Side-chain swaps in an antibody Fv modelled against a bacterial winged helix protein

Target, a winged helix DNA-binding domain-containing protein, possibly one domain of it: MIHERIRLGIVSALAVNDSLSFNDLKRLMKTTDGNLSVHARKLEEADYITCTKSFEGRTPRTEYRLTAPGRRALERYLNHMESLIQATRG

Starting Fv: VH: EVQLVESGGGLVQPGGSLRLSCAASEFTISDYDMSWVRQAPGKGLEWVSVIHLRGNTYYADSVKGRFTISRDSSKNTLYLQMNSLRAEDTAVYYCARELDDYPGWYWGQGTLVTVSS VL: DIQMTQPPSPLFASVGDRVTITCRASQSISDELAWYQQKPGKAPKLLIYKATSLESGVPSRFSGSGSETEFTLTISSLQPDDFATYYCQQGWIVPYTFGQGTKVEIK

The predicted pose of the binder on its target:
């Protein structure tokens, strides 16, 4: 799930930020609206991120946050990658 | 069996500082998410802070900027540095460890902090 | 932030009663909910994790149900040892939040 480049980037950015907007993530991932939207939806369906829609005045605001399941998934992925790196150095 | 032992509580004047410690045994503290939770006398539970497995920290709004959570893997100990203490910080402070792969915590026995003139 | 709401204390009951305590989340938290029991002068004790899973060593008269925003702790037949305060807690997003607690008292 999160080893995909864009999805890994989304989860990683949210692990170090309290929340990020759709536009924040788009700028960080350097990707298109459509590509970001597809990957964000996949993460949301997996319960790895949550989306809150609101208004700041009249302006729509979409904010993403990392869930506890998403954080655990990232931690497992990073620990696995560290083990693979250690094994290659042998 | 998992054991968590808090220490460092006591009486302190408003504006003062304390550092709480939580000694862990039977597990490595840096392998788990660790939290501080407090309970004012006769009141409910309030989450205070977490340090996640990979070192990210988060705080309740009521303590942001005044409290700092940290850990020392060589001593297998979790810390809470509490600065600019206020009367409303008076509480029993619990150290808590998240369970593997699911929400839920094992708790220490707590240490009392009293902030009073 | 996610608000967790429990019934007001006290909840009066007799030994042998079926007791239910509800917990409502202000937004969906999936199944990332825990239930704790606390007795005076003691640390909280984990009863239920992941909304429905019974922690090891907890009597089978305790059960959890629900998902998303509505959750229930059930004690099928209240025992003398079960007079305590019960808290729900969401572990979905920081800040992790607790319900205000529900004290079960002898009727």
């Amino acid at each position: 799930m999160i080893h995909e480049r864009i999805r890994l980037g989304i989860v990683s950015a949210l692990a170090v930020n309290d929340s990020l907007s759709f536009n924040d993530l788009k700028r960080l991932m350097k990707t298109t609206d459509g590509n970001l939207s597809v990957h964000a939806r996949k993460l949301e369906e997996a319960d790895y991120i949550t989306c809150t829609k609101s208004f700041e005045g009249r302006t729509p605001r979409t904010e993403y946050r990392l869930t506890a399941p998403g954080r655990r998934a990232l931690e497992r992925y990073l620990n696995h990658m560290e083990s693979l790196i250690q094994a290659t150095r042998g | 069996e998992v054991q968590l032992v808090e220490s460092g509580g006591g009486l302190v004047q408003p504006g003062g500082s304390l550092r709480l410690s939580c000694a862990a045994s039977e597990f490595t503290i840096s392998d788990y998410d660790m939290s501080w939770v407090r309970q004012a006398p006769g009141k409910g539970l309030e989450w205070v802070s977490v340090i996640h497995l990979r070192g990210n920290t988060y705080y309740a709004d009521s303590v942001k900027g005044r409290f700092t959570i940290s850990r020392d893997s060589s001593k297998n100990t979790l810390y809470l540095q509490m600065n600019s203490l206020r009367a409303e910080d008076t509480a029993v402070y619990y150290c808590a460890r998240e369970l593997d792969d699911y929400p839920g915590w094992y708790w220490g026995q707590g240490t009392l902090v009293t902030v009073s003139s | 932030d996610i608000q967790m709401t429990q019934p007001p204390s006290p909840l009066f009951a007799s030994v042998g009663d079926r007791v239910t305590i509800t917990c409502r989340a202000s937004q969906s938290i999936s199944d990332e909910l825990a239930w704790y029991q606390q007795k005076p002068g003691k640390a909280p004790k984990l009863l239920i994790y992941k909304a429905t899973s019974l922690e090891s060593g907890v009597p089978s008269r305790f059960s959890g149900s629900g998902s998303e925003t509505e959750f229930t702790l059930t004690i099928s037949s209240l025992q003398p040892d079960d007079f305590a305060t019960y808290y729900c807690q969401q572990g979905w997003i920081v800040p992790y939040t607790f319900g205000q607690g529900t004290k079960v008292e002898i009727k």

The site comprised helical residues A15 and V16, a helical face from A68 to E82, strand residues including T50 and R65, and loop residues including D18, D47 and T67. Target residues carry no prefix, while H: and L: mark the antibody's heavy and light chains, each numbered sequentially. All structures and binding effects here were computed, and none was measured experimentally.

Initially, the heavy-chain loops met A15, R71 and the helix beyond it, while the light chain covered D47 and R65 to P69. Both chains reached R72. Each candidate was built on and compared with the reference, the best design up to that point.

Candidate 1, with H:P103S and L:G91D, was predicted to bind more weakly. H:P103 in CDR-H3 had made no lasting target contact, and L:G91 in CDR-L3 only grazed A68. The variant could not be placed reliably, and these sparse contacts did not explain the loss.

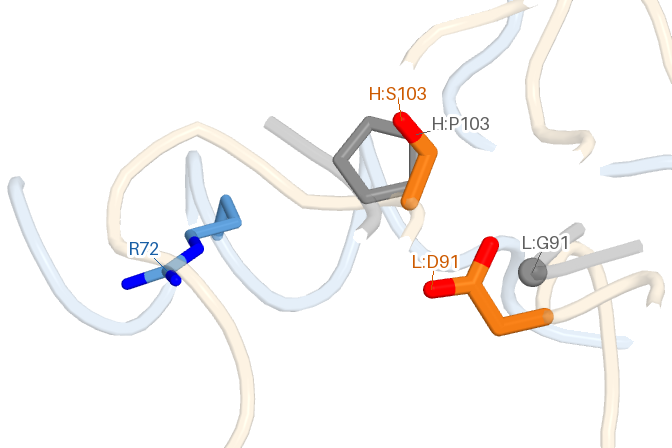
L:G91D and H:P103S with target R72, showing old side chains in gray, new ones in orange and target residues in blue. Dashes in these pictures mark polar contacts in a single prediction; the discussion ignores those that don't recur across predictions.

Candidate 2 paired L:G91D with L:Y96H and was predicted to bind much more weakly. L:Y96, also in CDR-L3, had only brushed R71, and the binding mode became uncertain. Aspartate at L:91 may have been unwelcome, although it was never tested alone.

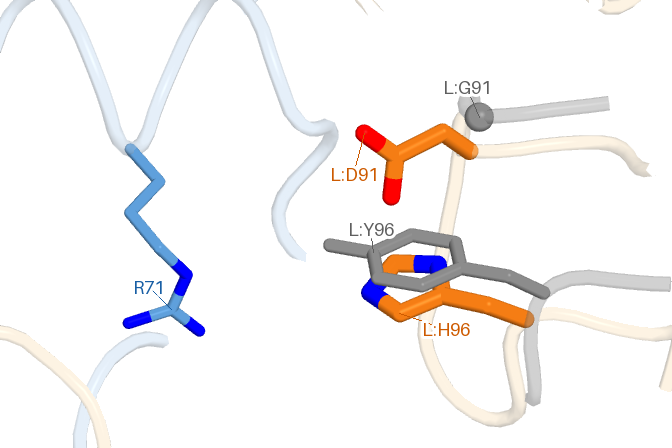
L:G91D and L:Y96H with target R71.

H:L53I and L:V94D left predicted binding about the same in candidate 3, and were not kept. Isoleucine in CDR-H2 rested against E75 as leucine had. L:94 retained its hydrogen bond to R65, which used the binder's backbone and so needed no particular side chain. Elsewhere, H:Y58 gained contact with D18, while the H:D33–R71 salt bridge and H:R54–N79 hydrogen bond disappeared.

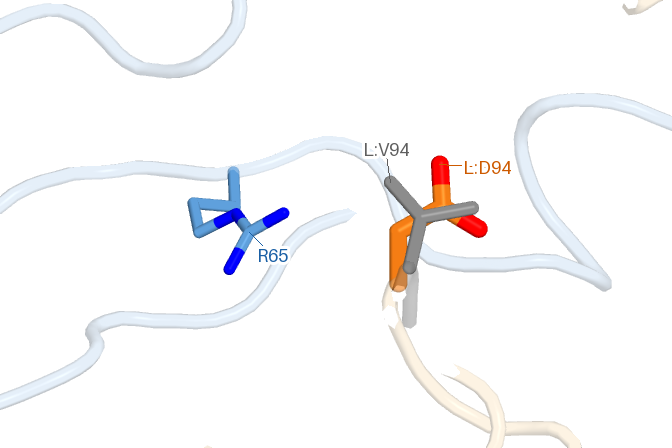
L:V94D with target R65.

With H:N56W and L:I93F, candidate 4 was predicted to bind far more weakly. H:N56 had hydrogen-bonded to the A15 backbone, and L:I93 had lain against R65 and T67. No dependable complex emerged, perhaps because one or both aromatic rings were too bulky.

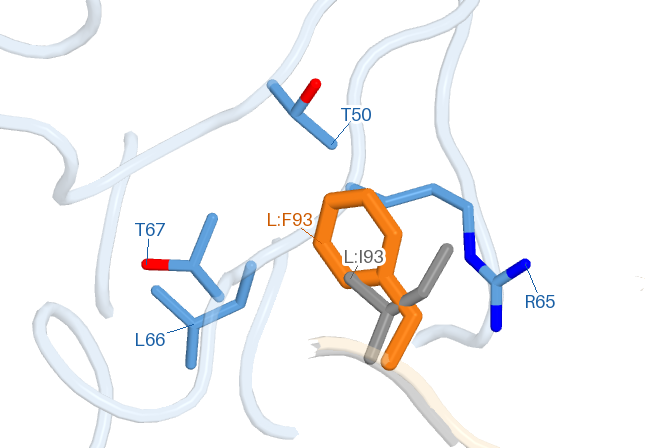
L:I93F laid onto the earlier pose, with target T50, R65, L66 and T67.

Candidate 5 carried H:L53R and H:D100Q and was predicted to bind more tightly. Arginine preserved leucine's contact with E75 and added a salt bridge, a plausible benefit beside an acidic residue. H:Q100 in CDR-H3 skimmed R72, where aspartate had made no stable contact, while H:E98 lost its salt bridge to R72. Both swaps entered the reference.

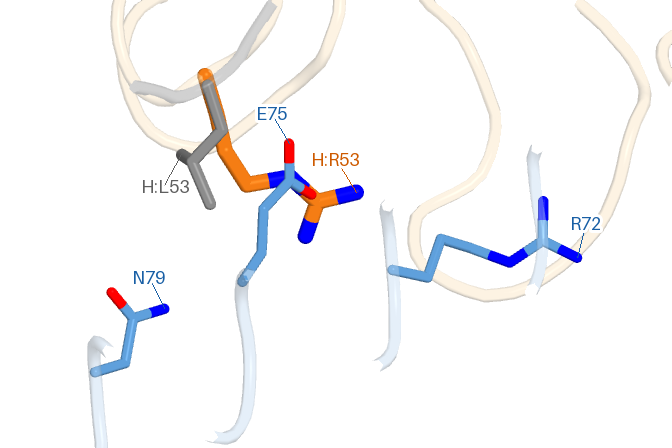
H:L53R with target R72, E75 and N79.

For candidate 6, H:R54Y with L:Q27Y, the prediction was weaker binding. Like arginine, tyrosine at H:54 lay against E75 and L78 and hydrogen-bonded to N79, but it could not form the salt bridge with E82, a likely cost. L:27 in CDR-L1 also lost its faint contact with T50 and T52.

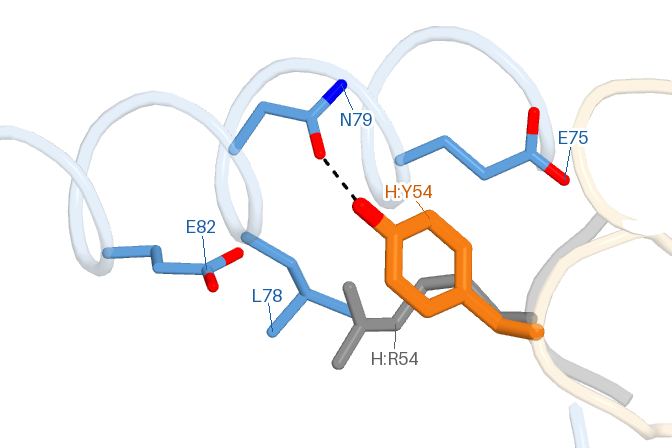
H:R54Y with target E75, L78, N79 and E82.

H:R54F and H:Y58L together made candidate 7, which was predicted to bind much more weakly. Its position on the target was unresolved. Phenylalanine could offer neither arginine's charge to E82 nor a hydrogen bond to N79, and leucine lacked the polar group with which H:Y58 had bonded to the A15 backbone.

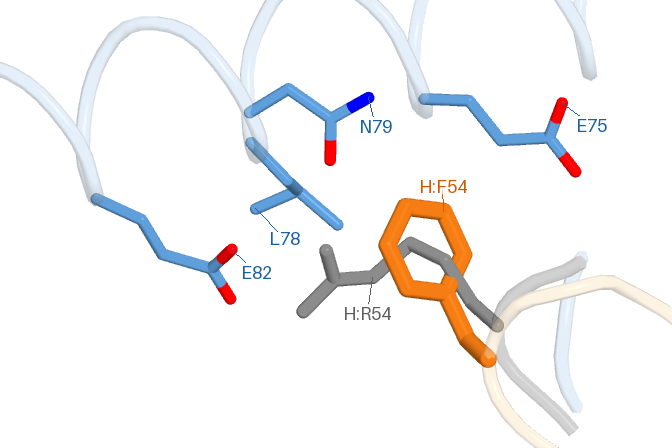
H:R54F laid onto the earlier pose, with target E75, L78, N79 and E82.

Candidate 8 combined L:G91V with L:W92T and was predicted to bind far more weakly. L:W92 had spread across D47, T50, T67 and P69, with a backbone-to-backbone hydrogen bond to A68. The variant had no trustworthy pose. Threonine probably covered too little of that surface, though the neighbouring valine may have contributed.

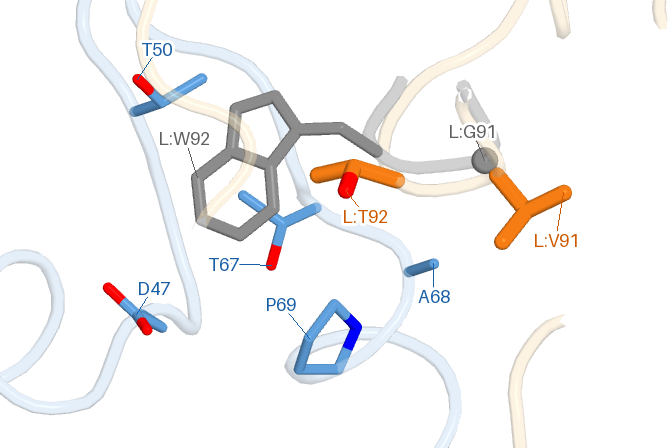
L:W92T and L:G91V laid onto the earlier pose, with target D47, T50, T67, A68 and P69.

In candidate 9, L:Q27T and L:G91Q left predicted binding essentially unchanged, and the reference stayed. L:27 lost its marginal contacts, while glutamine grazed A68 as glycine had, so L:91 could evidently accept a larger side chain. E75 exchanged H:R53 for H:R54 as its salt-bridge partner, and H:E98 paired again with R72.

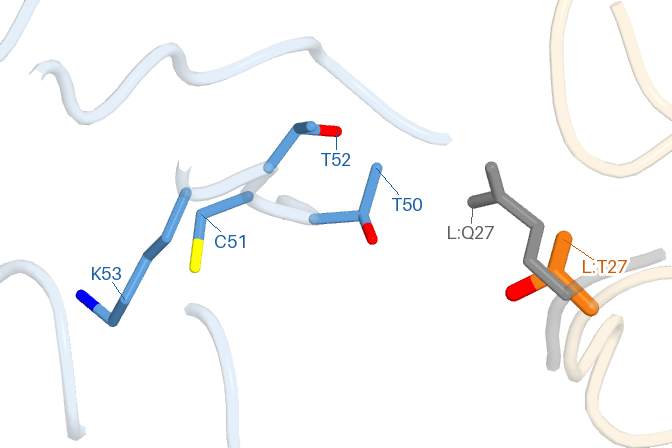
L:Q27T with target T50, C51, T52 and K53.

Candidate 10, bearing H:Q100Y and L:W92Y, was predicted to bind much more weakly. It could not be docked with confidence. H:Q100 had only skimmed R72, so losing tryptophan's broad contact seemed the likelier cause, with tyrosine's single ring perhaps an inadequate substitute.

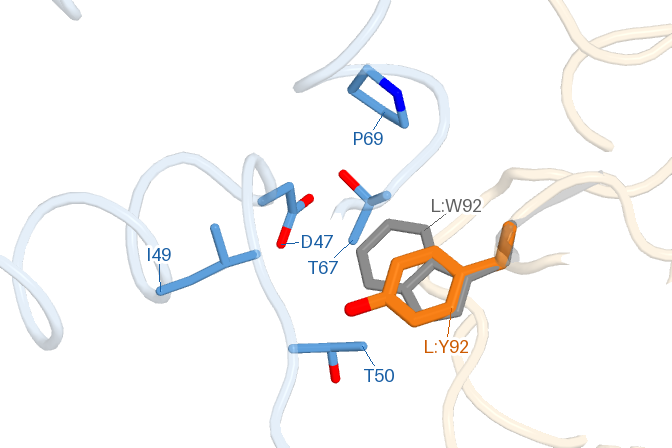
L:W92Y laid onto the earlier pose, with target D47, I49, T50, T67 and P69.

Much weaker binding was predicted for candidate 11, with H:D33T and H:R54E. Threonine removed a CDR-H1 negative charge near E75, but glutamate put one where arginine had met E75 and E82. No reliable pose remained, consistent with repulsion from this acidic patch.

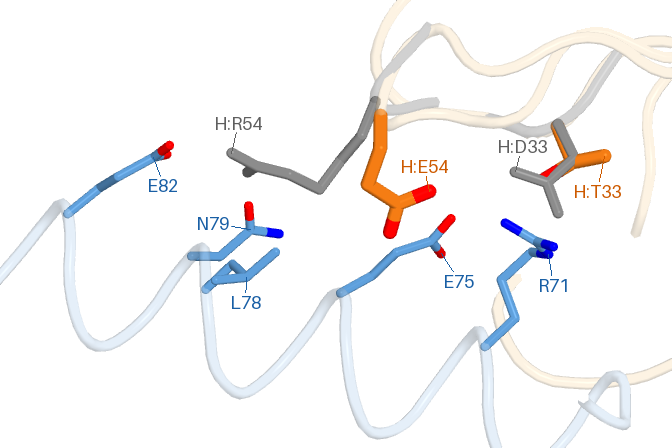
H:R54E and H:D33T laid onto the earlier pose, with target R71, E75, L78, N79 and E82.

Candidate 12 introduced H:R53K and H:N56I and was predicted to bind more tightly. Lysine kept the E75 salt bridge without arginine's additional packing. Isoleucine traded asparagine's hydrogen bond to the A15 backbone for nonpolar contact with A15, suggesting that a moderately sized hydrophobic group suited this spot. The pair was carried forward.

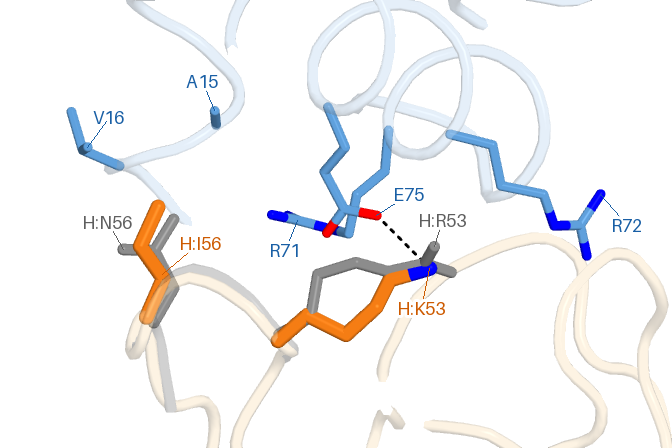
H:N56I and H:R53K with target A15, V16, R71, R72 and E75.

With H:Y58H and H:D101N, candidate 13 was predicted to bind more tightly and became the reference. Histidine preserved the hydrogen bond to the A15 backbone and settled against D18, giving up the packing and hydrogen bond that tyrosine had by then made with R71. H:N101 lay against R72, which aspartate had merely brushed. H:I56 also reached V16, so closer packing may have outweighed the loss of the L:S30–D47 hydrogen bond and L:W92–T50 contact.

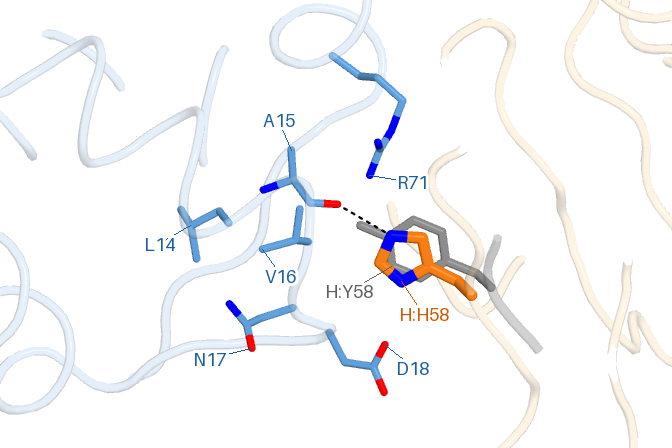
H:Y58H with target L14, A15, V16, N17, D18 and R71.

Candidate 14, H:H52E with H:N101T, was predicted to bind far more weakly. H:H52 in CDR-H2 had both rested against and hydrogen-bonded to R71, and H:N101 had lain against R72. Changing the partners of both arginines at once may explain why no convincing pose was found.

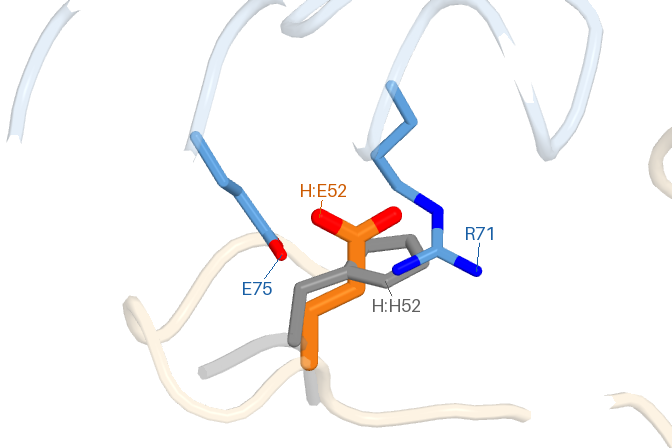
H:H52E with target R71 and E75.

Combining H:H52E with H:Y102R gave candidate 15, which was predicted to bind more weakly. Glutamate still touched R71 but lost histidine's hydrogen bond, and H:H58 lost its bond to A15. At H:102, arginine made only glancing contact with R72, as tyrosine had.

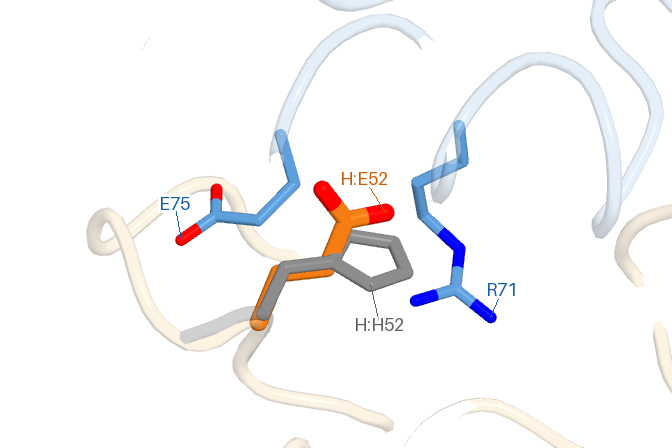
H:H52E with target R71 and E75.

Weaker binding was predicted for candidate 16, which joined H:H52E to H:K53R. Glutamate now formed a salt bridge with R71, and H:R53 kept the bridge to E75 while adding packing, yet the H:H58–A15 hydrogen bond again vanished. Histidine at H:52 may have supported the loop's fit in a way that an opposite charge could not.

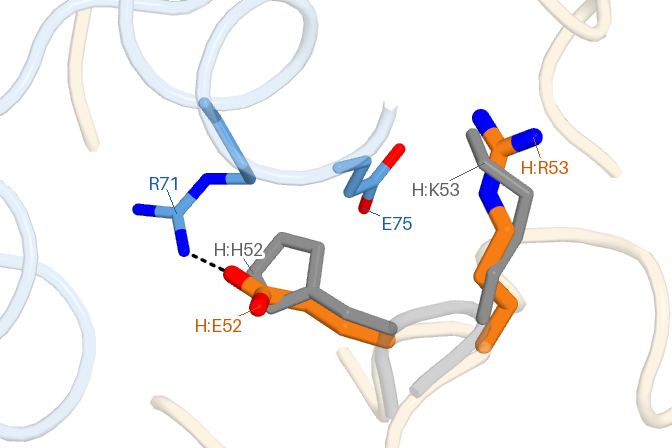
H:H52E and H:K53R with target R71 and E75.

Candidate 17 carried L:S30A and L:E32G in CDR-L1 and was predicted to bind much more weakly. Its placement was uncertain. L:S30 had been only lightly in contact with D47, whereas L:E32 had lain against P69 and formed a salt bridge with R72, so removing the glutamate was probably the larger cost.

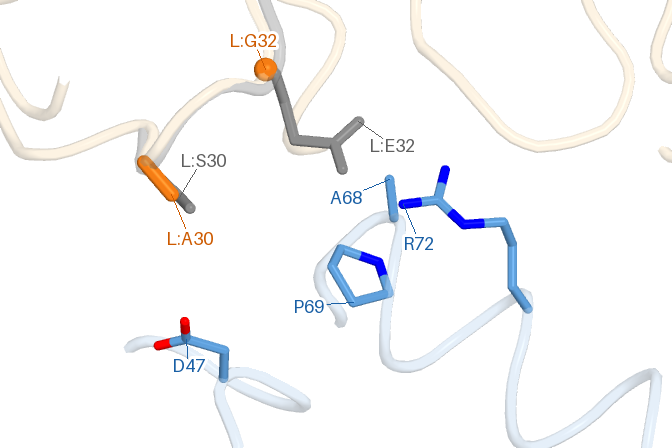
L:E32G and L:S30A laid onto the earlier pose, with target D47, A68, P69 and R72.

The best design overall was candidate 13, predicted to bind much more tightly than the start, with a moderately confident interface. It differed by H:L53K, H:N56I, H:Y58H, H:D100Q and H:D101N.

Final Fv: VH: EVQLVESGGGLVQPGGSLRLSCAASEFTISDYDMSWVRQAPGKGLEWVSVIHKRGITHYADSVKGRFTISRDSSKNTLYLQMNSLRAEDTAVYYCARELQNYPGWYWGQGTLVTVSS VL: DIQMTQPPSPLFASVGDRVTITCRASQSISDELAWYQQKPGKAPKLLIYKATSLESGVPSRFSGSGSETEFTLTISSLQPDDFATYYCQQGWIVPYTFGQGTKVEIK

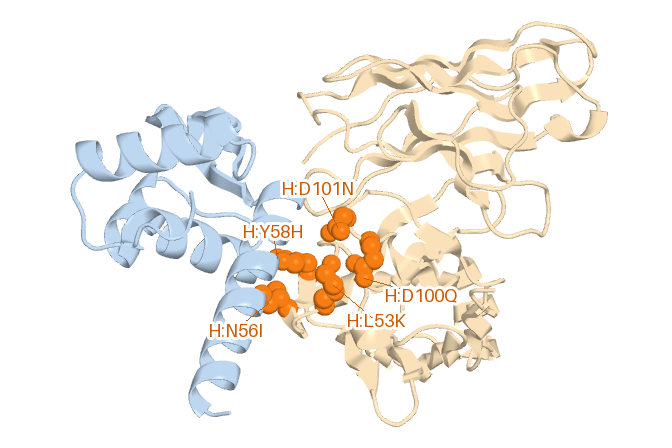
The final complex, with the target in pale blue, the binder in pale orange and side chains that differ from the start as orange spheres.

Because swaps came in pairs, preferences at single positions remained inferences. The predictions favored positive charges at H:53 and H:54 facing E75 and E82, histidine at H:52 against R71, and glutamate at L:32 with asparagine at H:101 beside R72. Around A15, V16 and D18, they favored a medium-sized hydrophobic residue at H:56 and a hydrogen-bonding ring at H:58. The patch around T67 and P69 was best served by tryptophan at L:92 and isoleucine at L:93. They disfavored neutral or acidic replacements at H:54, glutamate at H:52, aspartate at L:91, smaller residues at L:92, loss of the L:32 side chain, and bulky aromatics introduced together at H:56 and L:93.